Biochemist: The target is the Bartonella trimeric autotransporter adhesin YadA-like C-terminal membrane anchor domain-containing protein.

Target sequence: MKFETLSYVVEDVRKEARQAAAIGLAVSSLRYYDIPGSLSVSFGTGTWRSQSAIAFGAGYTSEDGNIRSNISVTSAGGHWGVGAGVTLRLR

Starting minibinder: SKEEVRKLKKLLKKLLDLIEQTKEFVAILKQRVKEHEAAGGHGLGVAANLKAIIATFEEFIKNNKKLAKIIEESLEEAKANS

Predicted structure:
């Protein structure tokens, strides 16, 4: 019980962590234009310890430049993720 | 048994290596946060997303240190039975 259970847990945790890390690197590579009224798309990729991920995002900057929003999707090891954000310039 | 001791030692090393590799990764991602914050604009949004990821990895490190203690206890038990 103890060794097989511990071995399974460690293997699962290790694989999951490496996939998540690759996703983080892919997200960290996304960039969007800040031109007022612009809509841009961005692609990123990441690899970490033999695990790979891609990220695809879209970013919008409002006409007055005060609002920035984005949405992104990620994929690694057959798993999908979604993220989104809004940034407001308050003066 | 001696075989059990050997297997548990390998498992513990694998987990400790993972913890150290994860710490290295967190440091890289923290630098990426600084770069995005310095860029401003949409960089602030990307940086916020990365900070959430970093927080998850910091909790992951904490939890895996607890798992390493469990494996260490199993290793000591196995040594006593050898």
């Amino acid at each position: 019980m103890k060794f097989e259970t511990l071995s399974y847990v460690v293997e699962d945790v290790r694989k999951e962590a490496r996939q998540a890390a690759a996703i983080g690197l892919a997200v960290s590579s996304l960039r969007y234009y800040d031109i007022p009224g612009s809509l841009s798309v961005s692609f990123g990729t990441g690899t970490w310890r033999s695990q790979s991920a891609i990220a695809f995002g879209a970013g919008y900057t409002s006409e007055d430049g005060n609002i920035r929003s984005n949405i992104s999707v990620t994929s690694a090891g057959g798993h999908w993720g979604v993220g989104a954000g809004v940034t407001l310039r308050l003066r | 048994s001696k075989e059990e001791v050997r297997k548990l030692k390998k498992l513990l090393k694998k987990l400790l290596d993972l913890i150290e590799q994860t710490k290295e990764f967190v440091a890289i991602l923290k630098q990426r946060v600084k770069e995005h914050e310095a860029a401003g604009g949409h960089g602030l949004g990307v940086a916020a997303n990365l900070k959430a990821i970093i927080a998850t990895f910091e909790e992951f490190i904490k939890n895996n240190k607890k798992l390493a203690k469990i494996i260490e206890e199993s290793l000591e038990e196995a040594k006593a039975n050898s």

Structural biologist: Every structure and outcome here is computed, with nothing measured in a lab.

Biochemist: True or false: the binder replacement Leu18Trp strengthens binding.

Structural biologist: False; predicted binding is far weaker than for the start, our reference. In helix 1, Leu18 rests against target Val13 and Arg14. Tryptophan yields no reliable pose, perhaps because its ring is too bulky there.

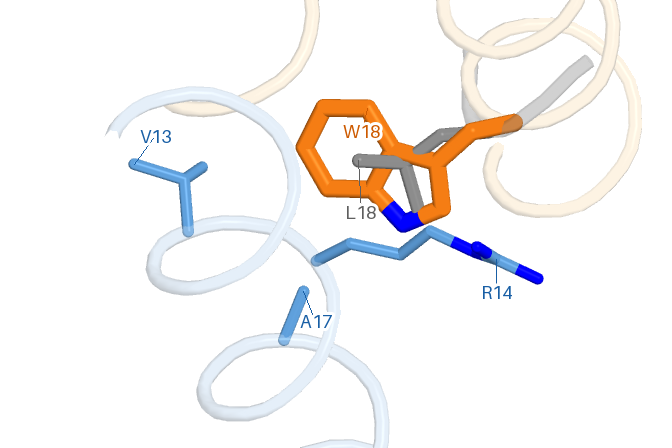
Leu18Trp, with the old side chain gray, the new one orange, and target Val13, Arg14 and Ala17 blue. In every panel, a dashed line is a polar contact in that particular model; the text follows the consensus of the predictions, so the two can differ.

Biochemist: Would Phe25Tyr/Leu44Phe/Ile53Met hurt the binder's grip?

Structural biologist: Yes, it is predicted to weaken binding. Tyr25 keeps the ring's contacts and adds a hydrogen bond to target Ala21's backbone. Phe44 still meets target Thr87, and Met53 settles against target Gly24. Binder His42 rearranges its contacts, but no single replacement can be blamed.

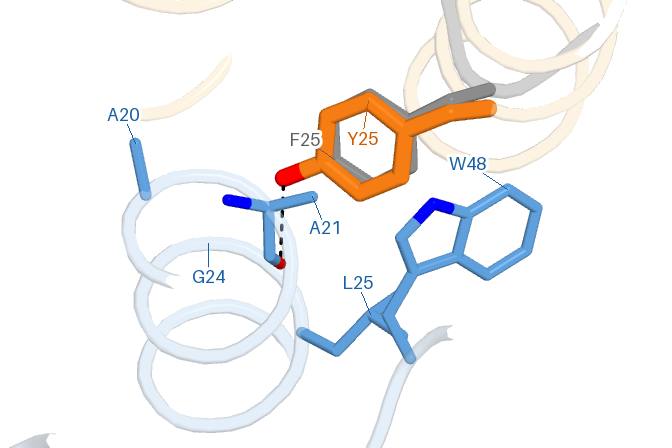
Phe25Tyr beside target Ala21, Leu25 and Trp48.

Biochemist: What's the verdict on Phe60Met?

Structural biologist: Favourable: predicted binding improves, and this becomes the reference. In helix 2, phenylalanine touches target Val13 and Ala17, while methionine keeps only Ala17. A flexible chain may fit the target helix more comfortably, though the contacts alone don't explain the gain.

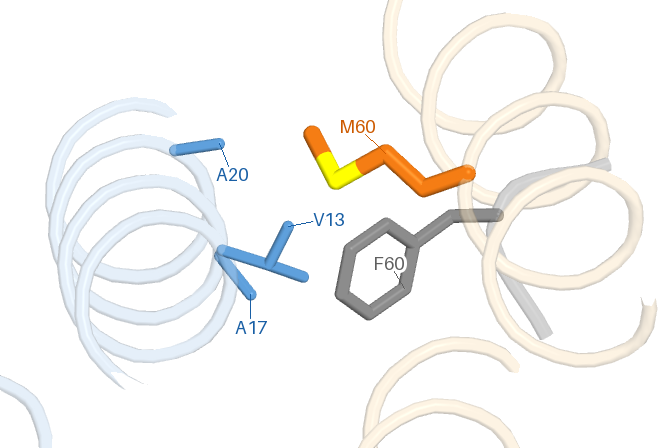
Phe60Met beside target Val13, Ala17 and Ala20.

Biochemist: True or false: Ile70Arg strengthens binding.

Structural biologist: False; modelled binding is essentially unchanged, so the reference stays. Isoleucine only grazes target Met1 and Leu6, and arginine only Met1, suggesting a peripheral position with room for charge.

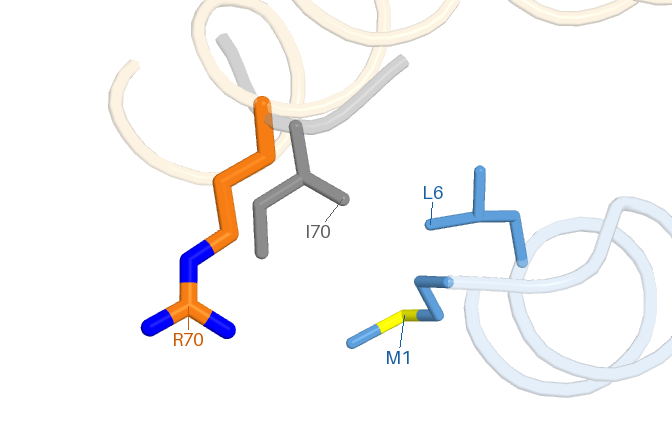
Ile70Arg near target Met1 and Leu6.

Biochemist: Would Lys7Glu/His42Asn/Ala80Glu loosen the grip?

Structural biologist: Yes, weaker binding is expected. Asn42 preserves histidine's hydrogen bond to target Thr61 but loses target Asp34 and Gly59. Position 7 still touches target Phe3, and position 80 has no lasting contact either way. That makes His42's loss the likeliest cause, though it isn't isolated.

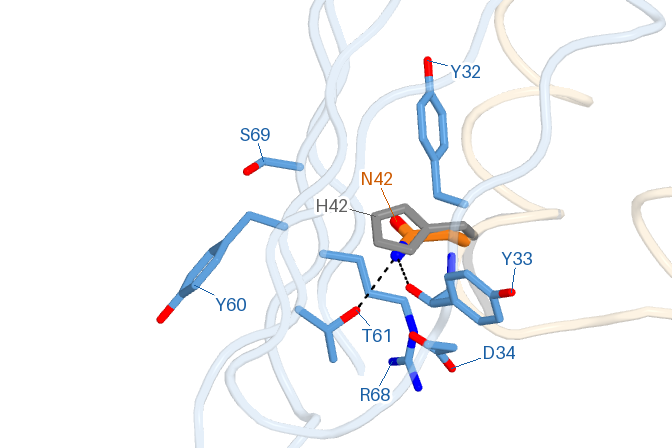
His42Asn among target Tyr32, Asp34, Thr61 and Arg68.

Biochemist: What's the verdict on Leu18Ser/Asn49Gln/Leu50Tyr?

Structural biologist: Unfavourable, with far weaker predicted binding. Small, polar Ser18 gives up leucine's packing against target Val13 and Arg14. Gln49 retains the hydrogen bond to target Asn70, while Tyr50 leaves target Val27 and bonds to target Ser28's backbone. Lost hydrophobic packing is a plausible cause.

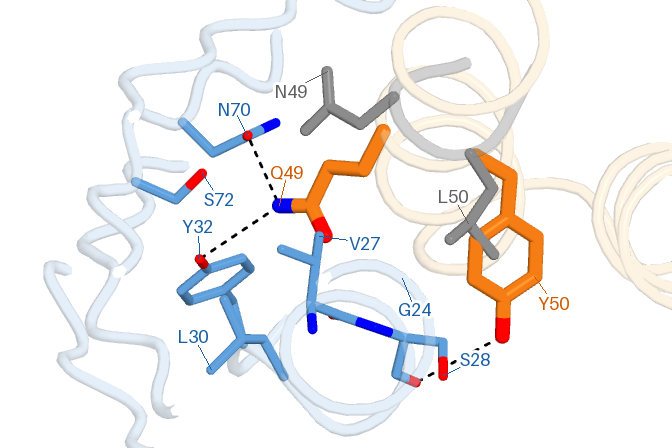
Asn49Gln and Leu50Tyr near target Val27, Ser28 and Asn70.

Biochemist: True or false: Phe25Ala/Asn49Thr/Ile53Thr improves binding.

Structural biologist: False; the prediction hardly moves, and the reference stands. Ala25 keeps target Trp48 but loses target Ala21 and Leu25, and the threonines barely reach the target. Binder Gln21 and Glu24 gain polar contacts with target Arg18 and Arg49, respectively, which may compensate.

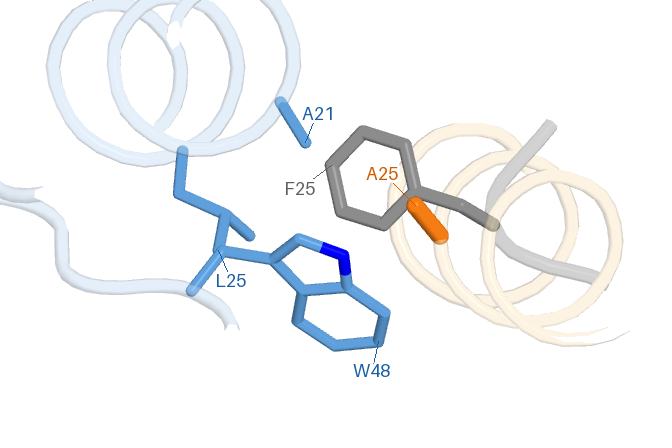
Phe25Ala beside target Ala21, Leu25 and Trp48.

Biochemist: Would Leu44Ser hurt the grip?

Structural biologist: Yes, modelled binding weakens. Leu44 has no stable target contact in the reference, and serine merely brushes target Arg68 and Thr87. The effect may be indirect, since nearby binder His42 loses contacts with target Tyr32, Asp34 and Gly59.

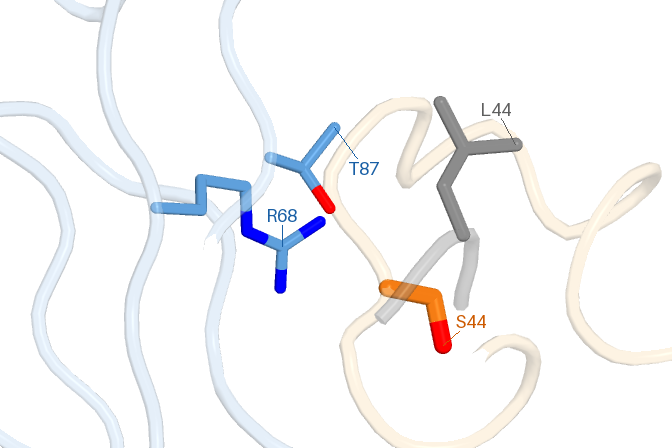
Leu44Ser near target Arg68 and Thr87.

Biochemist: What's the verdict on Asn64Asp/Ile70Val/Ser74Phe?

Structural biologist: Neutral. Predicted binding is unchanged, so none is kept. Phe74 gains packing against target Leu6, Val70 has no lasting contact, and position 64 still just skims target Val13. Binder Leu67 loses target Val9, possibly cancelling any gain.

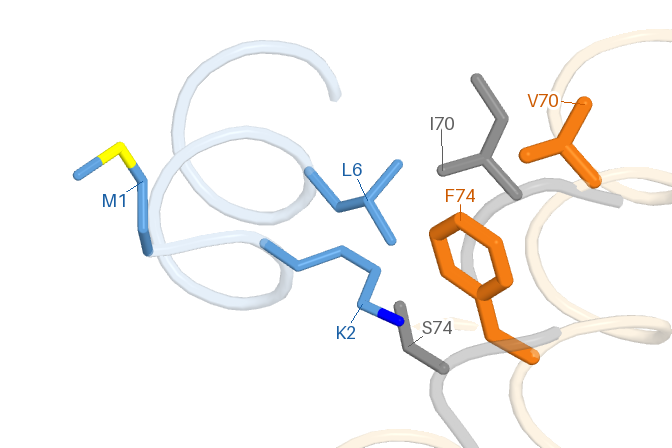
Ser74Phe and Ile70Val near target Met1, Lys2 and Leu6.

Biochemist: True or false: Lys7Trp/Gly40Tyr/Ile71Leu strengthens binding.

Structural biologist: False; computed binding is far weaker. In the reference, Lys7 touches target Phe3, Ile71 touches target Leu6, and loop residue Gly40 grazes target Asp34. The loop may need glycine's flexibility, but without a dependable pose the cause remains open.

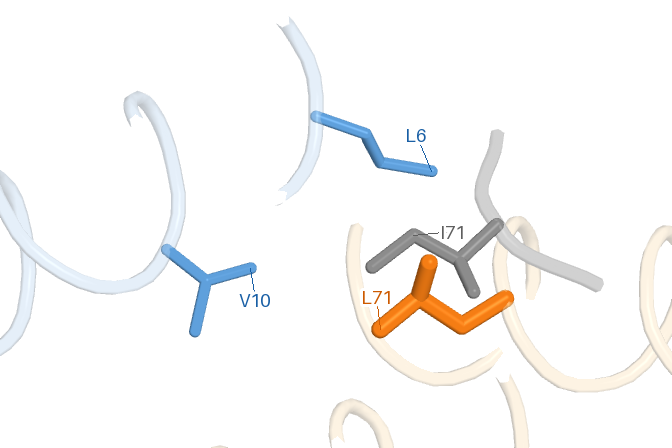
Ile71Leu beside target Leu6 and Val10.

Biochemist: Would Leu11Glu/Met60Val/Ile71Val hurt the grip?

Structural biologist: Yes, predicted binding falls sharply. Leu11 nestles among target Phe3, Leu6, Ser7 and Val10; glutamate hydrogen-bonds to that serine but abandons the leucine and valine. Val60 loses target Ala17, while Val71 keeps target Leu6. A charge in such a greasy patch probably contributes.

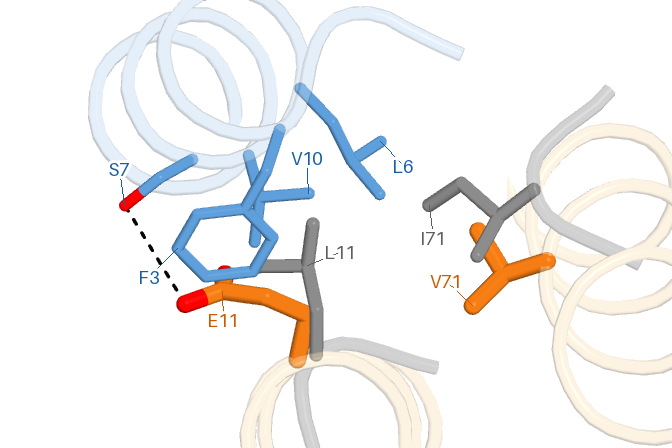
Leu11Glu and Ile71Val with target Phe3, Leu6, Ser7 and Val10.

Biochemist: What's the verdict on Gln21Glu?

Structural biologist: Favourable: modelled binding improves, making this the reference. Glutamine simply leans on target Arg49. Glutamate, similar in size but negative, forms salt bridges with target Arg18 and Arg49 and a hydrogen bond to target Trp48. Complementary charge likely explains the gain.

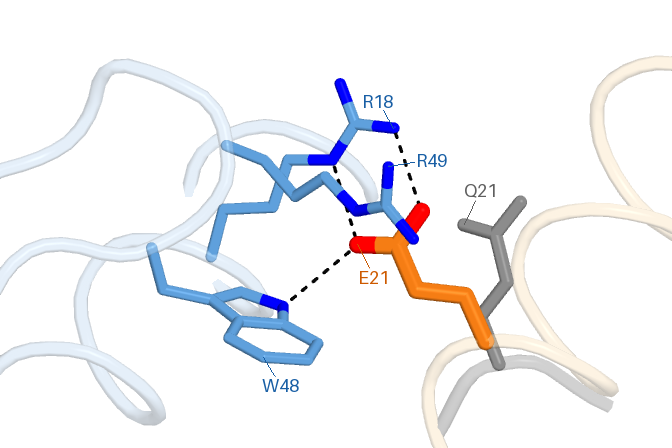
Gln21Glu among target Arg18, Trp48 and Arg49.

Biochemist: True or false: Ile28Leu/Val46Lys/Phe57Met tightens binding.

Structural biologist: False; it is predicted to weaken. Leu28 loses target Trp48, while Met57 preserves packing against target Ala20 and Ala21. Unlike valine, Lys46 hydrogen-bonds to the target backbone, but it brings positive charge near target Arg31, and binder His36 loses its bonds to target Ser28 and Arg31. Repulsion and lost packing may both matter.

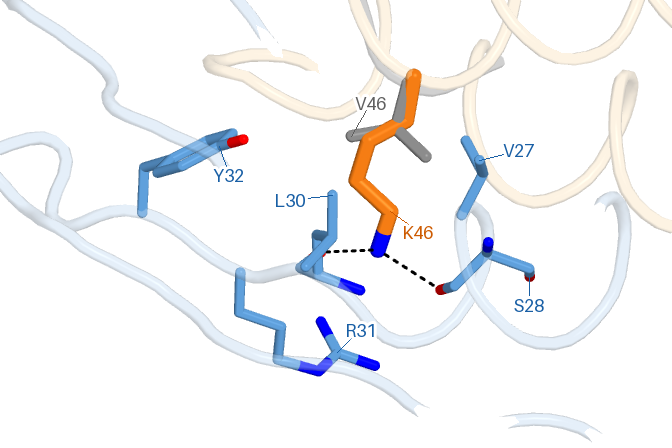
Val46Lys near target Ser28, Leu30 and Arg31.

Biochemist: Would Leu8Val/His42Leu/Ile54Val hurt the grip?

Structural biologist: Yes, weaker binding is expected. Leu42 packs much as histidine does but cannot make its hydrogen bond to target Thr61. Val8 still meets target Phe3, and position 54 stays out of steady contact. The missing bond is a reasonable suspect, though unproven.

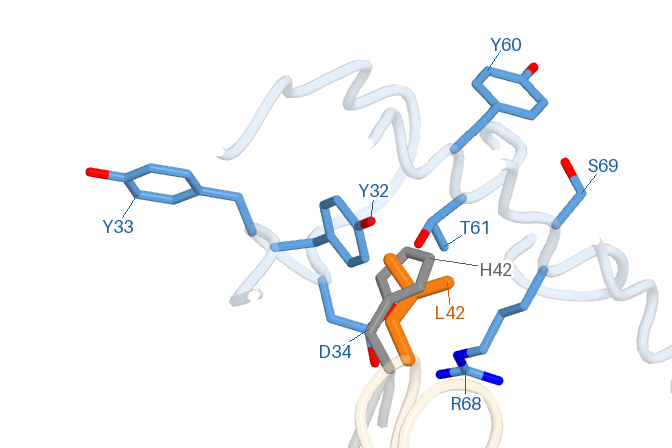
His42Leu among target Tyr32, Asp34, Thr61 and Arg68.

Biochemist: What's the verdict on Lys7Glu/Phe25Ala/Phe57Met?

Structural biologist: Favourable: predicted binding improves, and all three enter the reference. Glu7 keeps target Phe3, Met57 keeps target Ala20 and Ala21, and Ala25 retains only target Trp48. Binder Leu29 now reaches target Leu25, and binder Glu24 pairs with target Arg49, although binder Glu21 loses its hydrogen bond to target Trp48. Shedding bulky rings may let the helices settle, but the credit belongs to the combination.

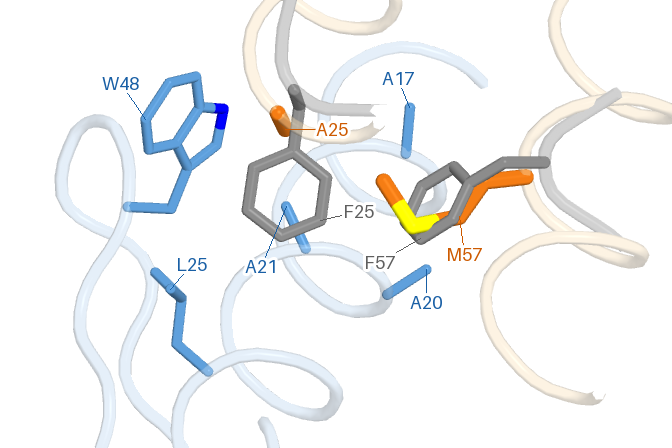
Phe25Ala and Phe57Met with target Ala20, Ala21, Leu25 and Trp48.

Biochemist: True or false: Leu50Met strengthens binding.

Structural biologist: False; computed binding is about the same, so leucine stays. It touches target Gly24, Val27 and Ser28, whereas methionine keeps only the serine. Some of that packing seems dispensable.

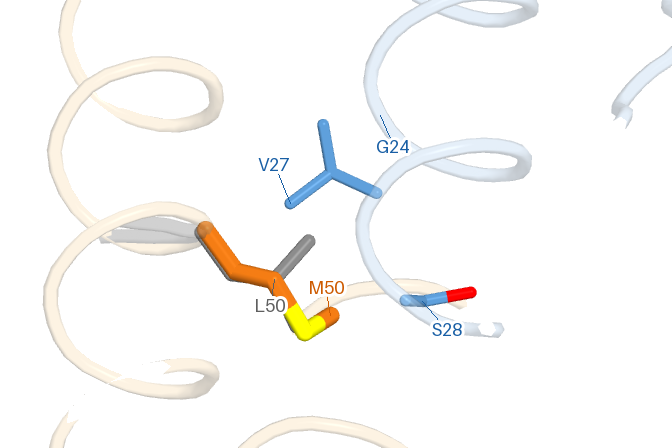
Leu50Met beside target Gly24, Val27 and Ser28.

Biochemist: Would Glu21Lys hurt the grip?

Structural biologist: Yes, predicted binding weakens. The salt bridges to target Arg18 and Arg49 vanish, and lysine puts a like charge beside the latter. Together with the glutamine comparison, this suggests the site prefers an acid.

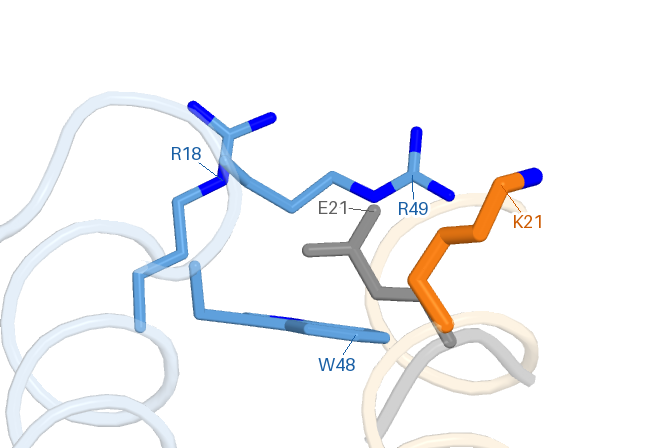
Glu21Lys among target Arg18, Trp48 and Arg49.

Biochemist: Which design comes out best overall?

Structural biologist: The one carrying Lys7Glu/Gln21Glu/Phe25Ala/Phe57Met/Phe60Met. It is predicted to bind far better than the start, with a confidently modelled interface.

Its sequence: SKEEVRELKKLLKKLLDLIEETKEAVAILKQRVKEHEAAGGHGLGVAANLKAIIATMEEMIKNNKKLAKIIEESLEEAKANS

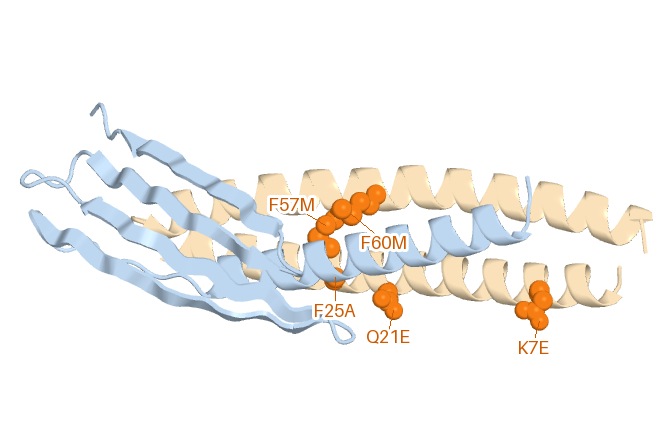
The final complex, with the target pale blue, the binder pale orange and side chains that differ from the start as orange spheres.

Biochemist: So what does this target want from a binder?

Structural biologist: The predictions most directly favour glutamate at binder position 21, facing target Arg18 and Arg49, and methionine over phenylalanine at 60, against target Ala17. They also favour keeping Leu18 against target Val13 and Arg14, and keeping Leu44. Combined replacements point less directly to hydrophobic Leu11 among target Phe3, Leu6 and Val10, and to His42, which both packs and hydrogen-bonds to target Thr61. Small Ala25 and flexible Met57 do well together with Glu7, while position 70 looks tolerant.

On the binder, the predictions argue against tryptophan at 18, lysine at 21 and serine at 44, and more tentatively against serine at 18, an acid at 11, or lysine at 46 beside target Arg31.